User: The target is an ABM domain-containing protein from Dictyostelium: MSSTQQVNVLAIASCKPEFTQEFIEFFKTIVKESRKEKGMIKYDLNQDSVNPNVFYVCEEYKSMADFEFHKTTPHFLSMVKYVEGKVESLEIKLMKPIE
The starting binder is a nanobody (VHH): QVQLVESGGGSVQAGGSLRLSCAASGSIDDILSEGWYRQAPGKQRELVAAIYADTITEYADFVKGRFTISRDNAKNTVYLQMNSLKPEDTAVYYCKAFLFGTGRTARLRTYWGQGTQVTVSS

Predicted structure:
């Protein structure tokens, strides 16, 4: 557990097709709030080129401590409630940057 | 893989107290939320209490301050302290967890315990 190592996260989410636009509008608010965090380097929402209800969030945190802080924010907690109610799958991969 | 095991159910007279426990075990990476639900015969399963990020709690309106949800992070155990129990609290109580398991690709999934019976007599 290195508190100084940059942490990259790829989140992969899918929702029911009928909720695609709602998902986009909701996660735009999560993107906006997440980018305000001191420890956030990158937080970008992307849509799959073929399956419009599949999304990728590309996240880069200055440290593991900053990733843990992200998980305590009001916008993260709001996202957890939304995902639990509306998202069919969510996977994450924790990664280290290659220099 | 991940298992939720409830305990602490039983029979009690109205006005009494019970403490439910739910121990989570297995390949767990990160727990996003945990909660207690209940189901009485002939009724739909309903939320009783939930806890998010180990600190933010929510309660159903019928709880009215009688129940408290809490978590022991070291034991991966969530509790429901139930005070001032009423006959209408009689139900099977289920633990729920919304979590990522361990592995190269962590998937977020919902897990349920098998339930523990709470019976409150007048």
């Amino acid at each position: 557990m290195s508190s100084t190592q940059q942490v990259n996260v790829l989140a992969i989410a899918s929702c029911k097709p009928e909720f695609t636009q709602e998902f986009i509008e909701f996660f735009k608010t999560i993107v906006k709030e997440s980018r305000k965090e001191k420890g956030m380097i990158k937080y970008d929402l992307n849509q799959d080129s073929v399956n419009p209800n599949v999304f990728y969030v590309c996240e880069e945190y200055k440290s593991m401590a900053d990733f843990e802080f992200h998980k305590t924010t009001p916008h993260f907690l709001s996202m957890v409630k939304y995902v639990e109610g509306k998202v069919e799958s969510l996977e994450i991969k924790l990664m280290k940057p290659i220099e | 893989q991940v298992q939720l095991v409830e305990s602490g159910g039983g029979s009690v007279q109205a006005g009494g107290s019970l403490r439910l426990s739910c121990a989570a075990s297995g390949s767990i990476d990160d727990i996003l939320s945990e909660g207690w639900y209940r189901q009485a015969p002939g009724k739909q399963r309903e939320l009783v209490a939930a806890i998010y990020a180990d600190t933010i709690t929510e309660y159903a309106d019928f709880v009215k301050g009688r129940f408290t949800i809490s978590r022991d992070n070291a034991k991966n155990t969530v509790y429901l302290q139930m005070n001032s129990l009423k006959p209408e609290d009689t139900a099977v109580y289920y633990c729920k967890a919304f979590l990522f398991g361990t592995g190269r690709t962590a998937r977020l999934r919902t897990y349920w315990g098998q339930g523990t019976q709470v019976t409150v007599s007048s």
Where do they meet?

Expert: The site spans target helix residues, including K71, F76, L77, V80, K81 and E84, and a strand from L90 to K93. The binder's CDR1 and CDR2 face the helical part, while CDR3 reaches E84 and pairs backbone to backbone with the strand. Numbering is sequential along each chain, not by an antibody scheme. All structures and binding effects here are computed from modelled interfaces, not measured.

User: Call the best design so far the template. The first candidate is L32W+Y52E+L108V. Binder L32 rests on target F76 and V80, Y52 on K81, and L108 on L90. Candidate and template should bind about equally: true or false?

Expert: True, as predicted, so the template stays. W32 adds L77, and E52 forms a salt bridge with K81 but sits near the like-charged E84. V108 reaches V83 but loses the backbone hydrogen bond to L90. Binder F100 gains helix contacts, while D30 loses K71. Gains and losses may cancel.

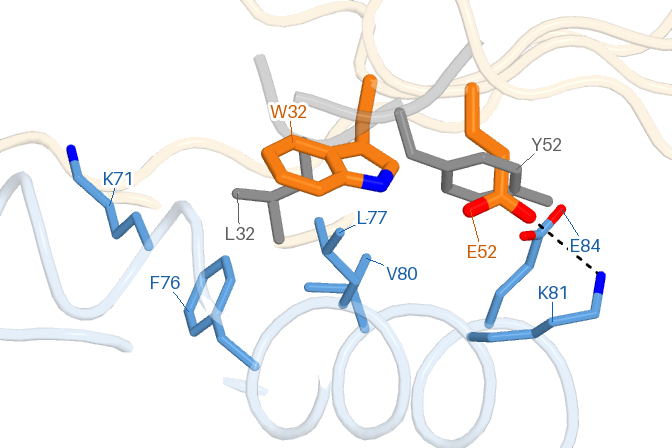
L32W and Y52E near target F76, V80, K81 and E84, with old side chains gray, new ones orange and target residues blue. Here and below, any dashes link polar atoms that lie close in one sampled model; the text follows the consensus of the predictions, so the two can differ.

User: Is S33N+K96A favourable or unfavourable? Binder S33 grazes target E84, and K96 makes a salt bridge with it.

Expert: Unfavourable in the prediction, with no reliable pose. Removing the positive partner of E84 is a plausible cause, but neither swap is isolated.

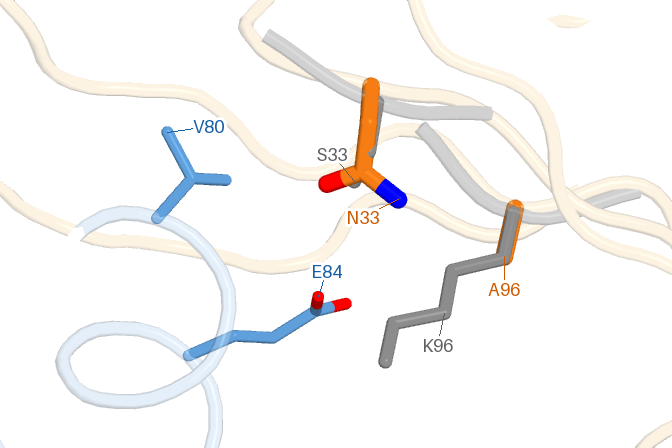
S33N and K96A laid onto the earlier pose, near target V80 and E84.

User: Binder T105 lies against target E91 and K93, and A106 pairs with the I92 backbone. Might T105V+A106S bind more poorly?

Expert: No, similar binding is expected. V105 keeps E91 but loses K93. S106 preserves the pairing, which uses main-chain atoms and so can survive a modest side-chain change.

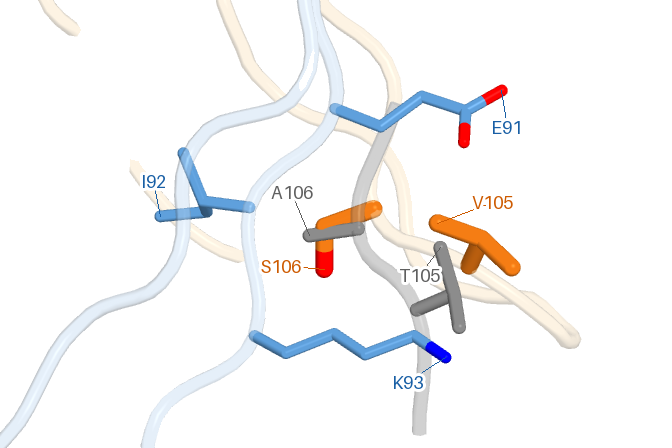
T105V and A106S beside target E91, I92 and K93.

User: Binder D30, in CDR1, forms a salt bridge with target K71. What is the impact of D30E?

Expert: Predicted binding strength is essentially unaffected. The longer E30 keeps the bridge and leans on K71, and binder S33 gains a hydrogen bond to E84. Approaching the target's negative E68 may offset that.

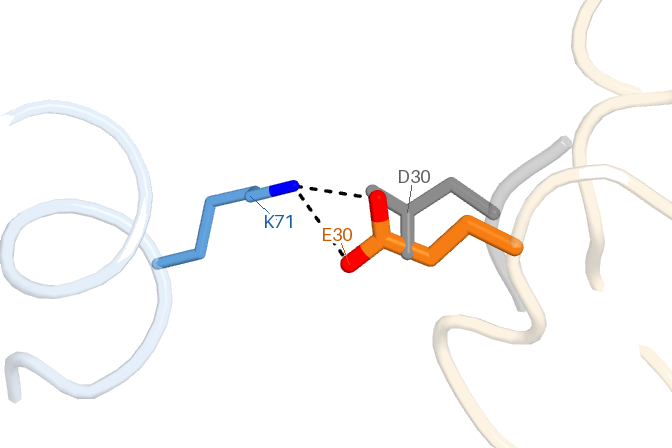
D30E next to target K71.

User: D30E+Y52S+K96R changes the binder residues touching target K71, K81 and E84. True or false: it should match the template.

Expert: False; it is predicted to bind worse and has no dependable pose. D30E alone is tolerated, so suspicion falls on losing the ring at 52, reshaping the positive side chain at 96, or both.

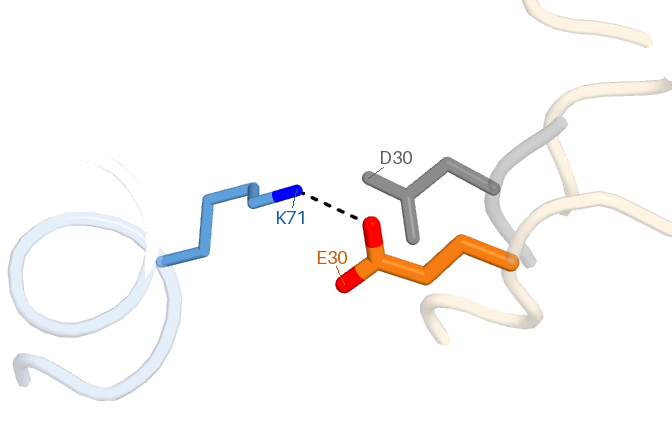
The D30E swap with target K71.

User: Is A106S alone favourable or unfavourable? The old alanine bonds to target I92 through its backbone.

Expert: Neither; it looks neutral in the model. That bond persists, and the added hydroxyl finds no steady partner.

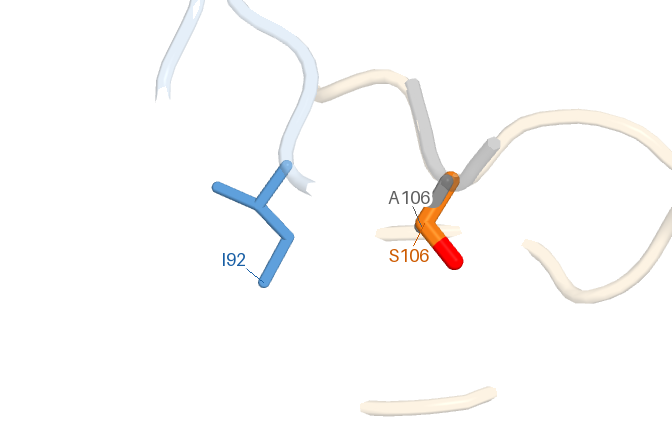
A106S beside target I92.

User: Might L32W+A106S bind more poorly? Binder L32 touches target F76 and V80, and A106 pairs with I92.

Expert: No, it should bind far better, and it becomes the template. W32 spreads across F76, M79, V80, V83, L90 and I92, while S106 keeps the pairing. Binder S33 gains a hydrogen bond to E84, and F98 leaves V80. Since A106S alone is neutral, tryptophan probably drives the gain by filling the hydrophobic space between helix and strand. In the first candidate, with different companion swaps, it does not reach the strand.

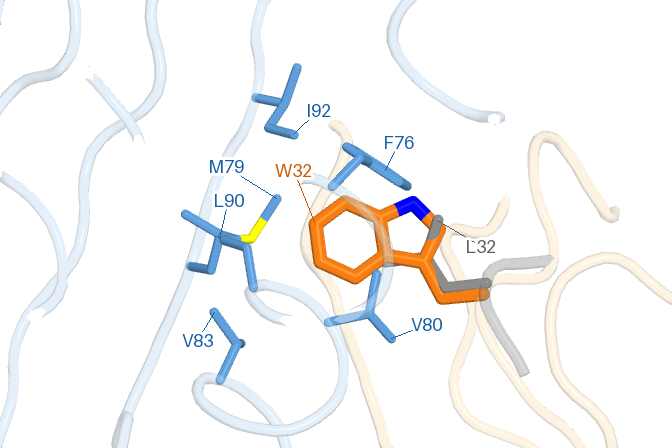
L32W among target F76, M79, V80, V83, L90 and I92.

User: Binder A53, in CDR2, only brushes target L77. How does A53I affect binding?

Expert: Predicted binding strength increases, and the swap is carried forward. I53 settles against F76, L77 and V80, though binder Y52 loses V80. The larger side chain likely buries nonpolar helix surface that alanine leaves open.

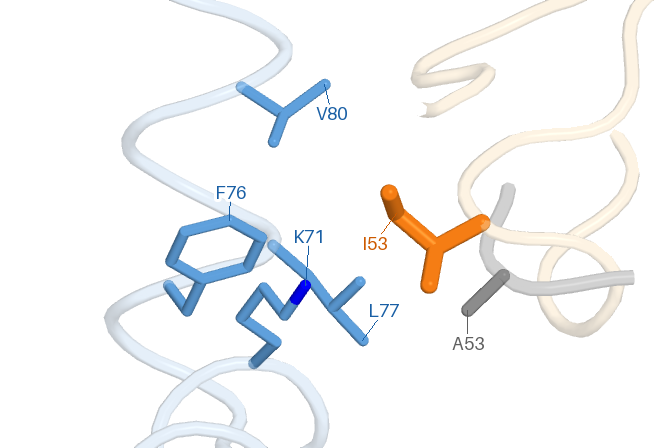
A53I near target F76, L77 and V80.

User: Binder R107 lies along target E91 and forms a salt bridge with it. R107Y should bind about as well: true or false?

Expert: False; weaker binding is predicted. Y107 still touches E91 and hydrogen-bonds to it, but a neutral hydroxyl probably cannot replace the attraction between opposite charges.

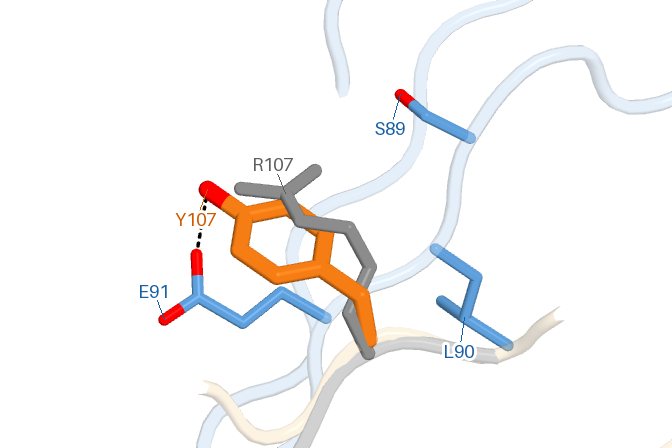
R107Y beside target S89, L90 and E91.

User: Is D30E+T102A+L108V favourable or unfavourable? Binder D30 pairs with target K71, T102 has no lasting contact, and L108 sits on L90, with a backbone bond to it.

Expert: Favourable by prediction, so all three swaps enter the template. E30 keeps the bridge and leans on K71, near E68, while A102 stays clear of the target. V108 keeps its L90 contacts and adds I92. Binder S106 now hydrogen-bonds to E91 and K96 presses against E84, though W32 loses V83. A closer fit along the strand may help, but no single swap can take the credit.

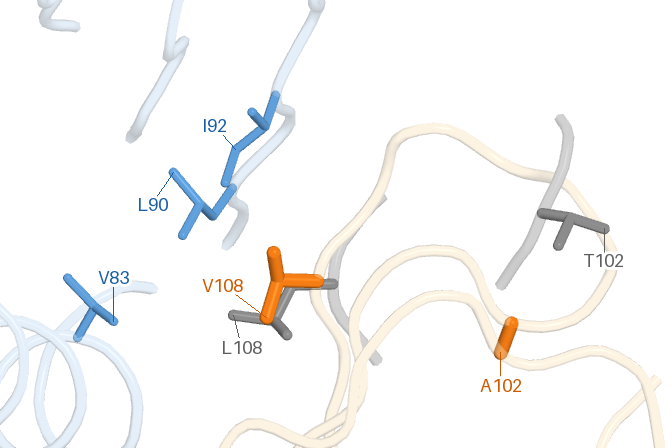
L108V and T102A, with target V83, L90 and I92.

User: Binder E58, in CDR2, makes a salt bridge with target K81. Might E58W bind more poorly?

Expert: Yes, far poorer binding is expected. W58 only skims L77 and K81, the pose shifts, and binder E30 loses K71. New contacts from W32 and Y52 to V80 do not compensate. The charge pair at 58 seems to help hold the binder in position.

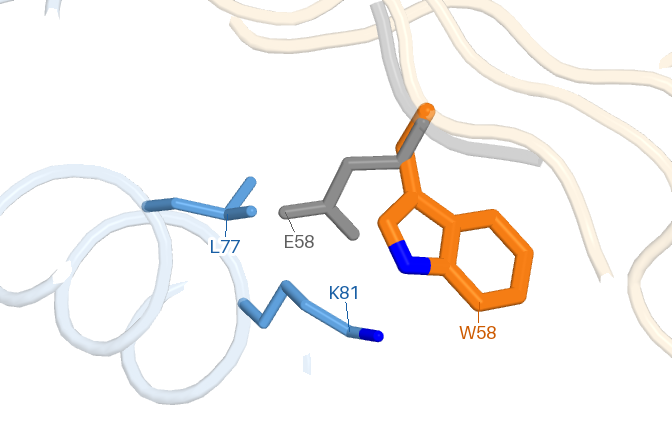
E58W near target L77 and K81, with the old binder laid onto the new pose.

User: What is the impact of F100H+S106G? Binder F100 rests on target I92. S106 pairs with the I92 backbone and hydrogen-bonds to E91 and K93.

Expert: Predicted binding strength decreases. H100 hardly reaches I92, and G106 makes only glancing contact, without the hydrogen bonds. Binder T105 and R107 pick up some strand contact. Histidine's polarity and glycine's flexibility could each loosen CDR3.

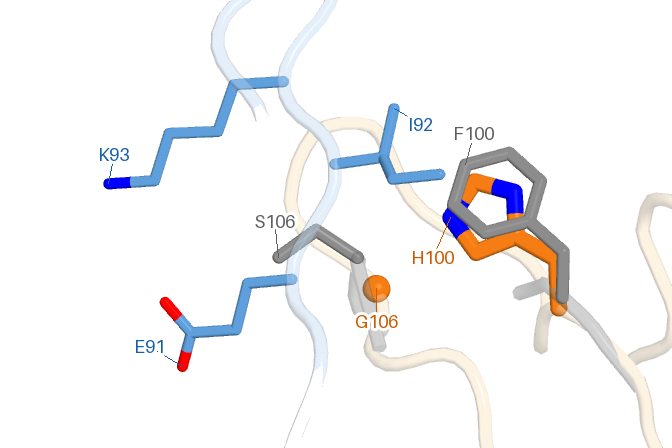
S106G and F100H beside target E91, I92 and K93.

User: Binder E30 pairs with target K71, and F98 covers V83 and E84. True or false: E30F+F98T should bind about like the template.

Expert: False; it is predicted to be far worse. F30 finds no stable contact, and T98 hydrogen-bonds to E84 but leaves V83. Binder W32 gains V83 and a bond to the V80 backbone, yet loses F76 and I92. The missing charge pair and the disturbed hydrophobic core may both contribute.

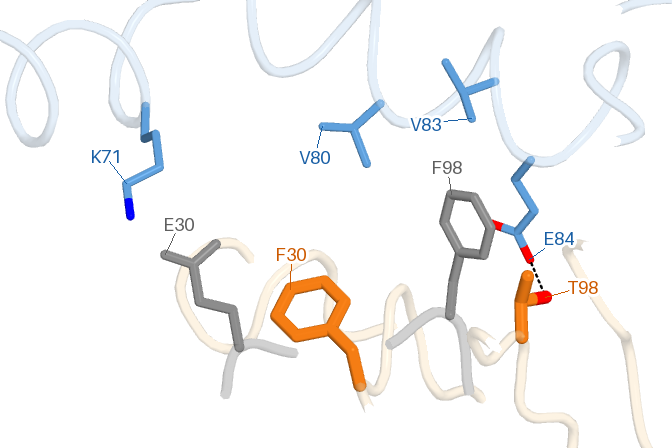
F98T and E30F, with target K71, V80, V83 and E84.

User: In this template, binder R107 makes only light contact with target L90 and E91. Is R107E favourable or unfavourable?

Expert: Unfavourable, according to the model. E107 touches just as lightly, so its own contacts explain little, although binder V108 loses I92 and E30 no longer leans on K71. As with R107Y, losing positive charge near E91 may be the cost.

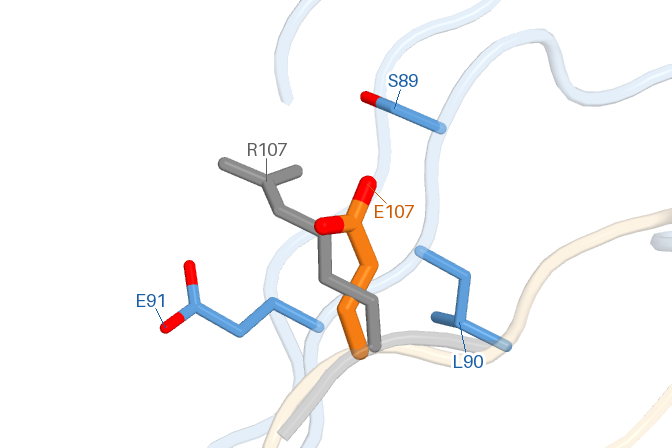
R107E beside target S89, L90 and E91.

User: Binder S33 hydrogen-bonds to target E84. Might S33R bind more poorly?

Expert: Yes, much poorer binding is expected, even though R33 forms a salt bridge with E84 and touches V80. It also approaches the positive K81, while binder W32 loses M79, Y52 loses K81 and S106 loses its bond to K93. Repulsion and crowding probably outweigh the new bridge.

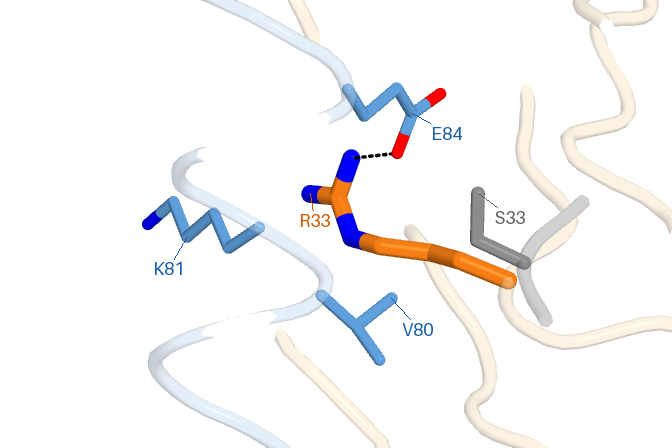
S33R among target V80, K81 and E84.

User: How does Y52S+E58Y+F98N affect binding? Binder Y52 lies on target L77 and K81, E58 pairs with K81, and F98 covers V83 and E84.

Expert: Predicted strength drops sharply, and no credible pose emerges. The candidate gives up aromatic packing at 52 and 98 along with the charge that holds K81. Their shares cannot be separated, though E58W suggests the charge matters.

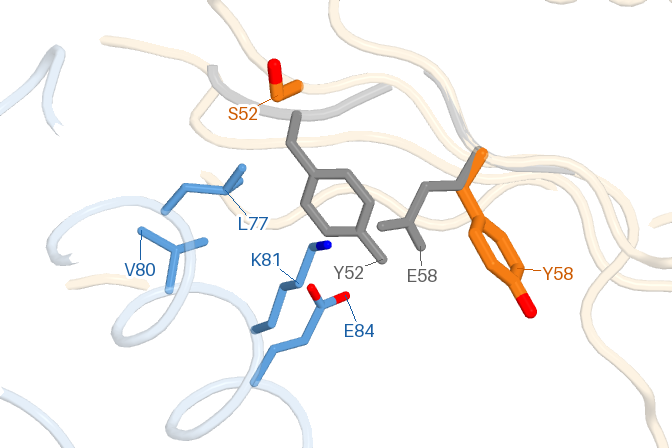
Y52S and E58Y laid onto the earlier pose, near target L77, V80, K81 and E84.

User: Binder E30 pairs with target K71, and S33 bonds to E84. E30D+S33P should bind about equally: true or false?

Expert: False; the prediction is far worse, with no settled pose. Aspartate at 30 serves earlier templates, so proline is the likelier culprit. It removes the hydroxyl and constrains the backbone right beside W32.

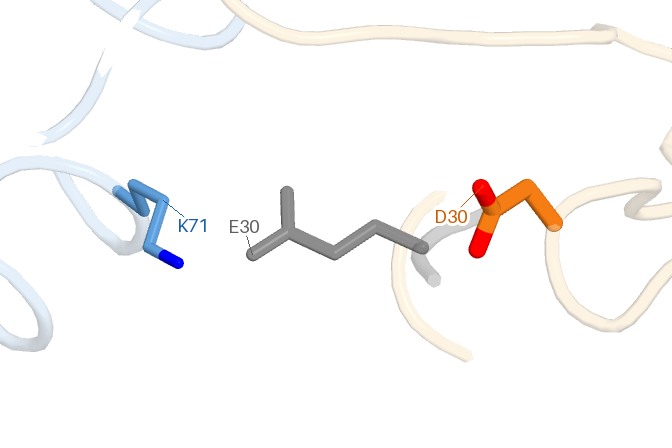
E30D laid onto the earlier pose, near target K71.

User: Is W32Q+R107N favourable or unfavourable? Binder W32 contacts target F76, M79, V80, L90 and I92, while R107 skims L90 and E91.

Expert: Strongly unfavourable in the prediction, and the pose is uncertain. A smaller, polar glutamine is probably a poor fit for that hydrophobic hollow, and losing the charge at 107 may add to the cost.

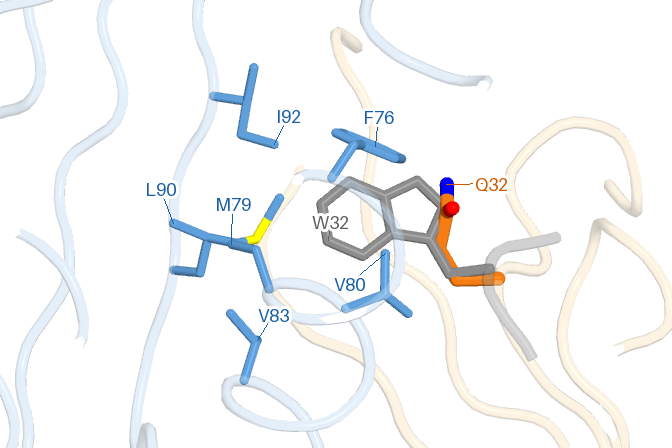
W32Q among target F76, M79, V80, V83, L90 and I92.

User: Might F98I+S106Y bind more poorly? Binder F98 covers target V83 and E84, and S106 bonds with E91, I92 and K93.

Expert: Yes, far poorer binding is expected, with no trustworthy pose to inspect. Tyrosine may be too bulky where CDR3 meets the strand, and isoleucine may not replace the flat ring at 98.

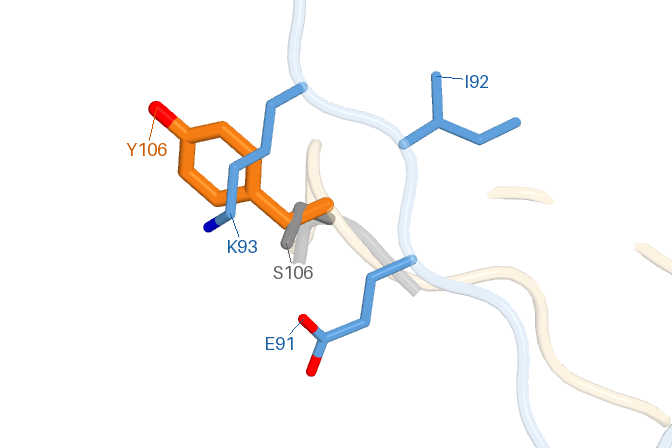
S106Y beside target E91, I92 and K93.

User: Which design is best overall?

Expert: The one carrying D30E+L32W+A53I+T102A+A106S+L108V. Its interface is confidently modelled, and it is predicted to bind far better than the starting nanobody.
Its sequence is: QVQLVESGGGSVQAGGSLRLSCAASGSIDEIWSEGWYRQAPGKQRELVAAIYIDTITEYADFVKGRFTISRDNAKNTVYLQMNSLKPEDTAVYYCKAFLFGAGRTSRVRTYWGQGTQVTVSS

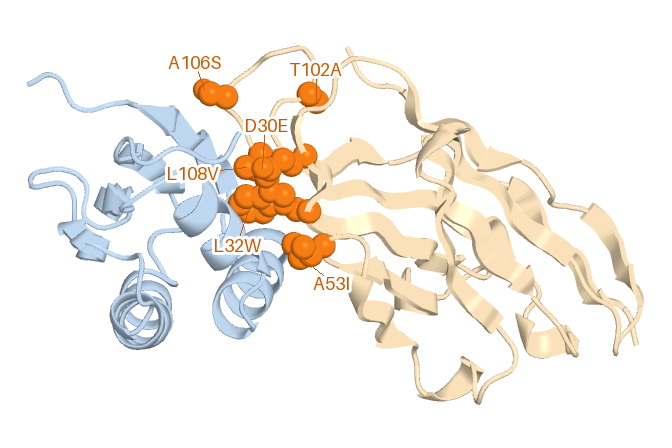
The whole final complex, with the target pale blue, the binder pale orange and side chains that differ from the start as orange spheres.

User: What does this target want from a binder?

Expert: The predictions favour a hydrophobic centre ringed by matched charges. Tryptophan at binder position 32 spans the space between target F76, M79 and V80 and the strand's L90 and I92. Isoleucine at 53 adds helix packing, and I56 covers L77. The best design also keeps aromatics at 52, 98 and 100, though these are only ever changed alongside other swaps.

Around that centre, the models favour an acid at 30 for target K71, glutamate at 58 for K81, and lysine at 96 with a small serine at 33 for E84. Along the strand, they favour preserved backbone pairing, with alanine or serine at 106, valine or leucine at 108, and arginine at 107 near E91.

They argue against removing those charges, putting arginine or proline at 33, making the hydrophobic centre polar, or placing glycine or a bulky ring at 106, although several of these warnings rest on combined swaps. A new salt bridge is not enough if it disturbs the packing around it.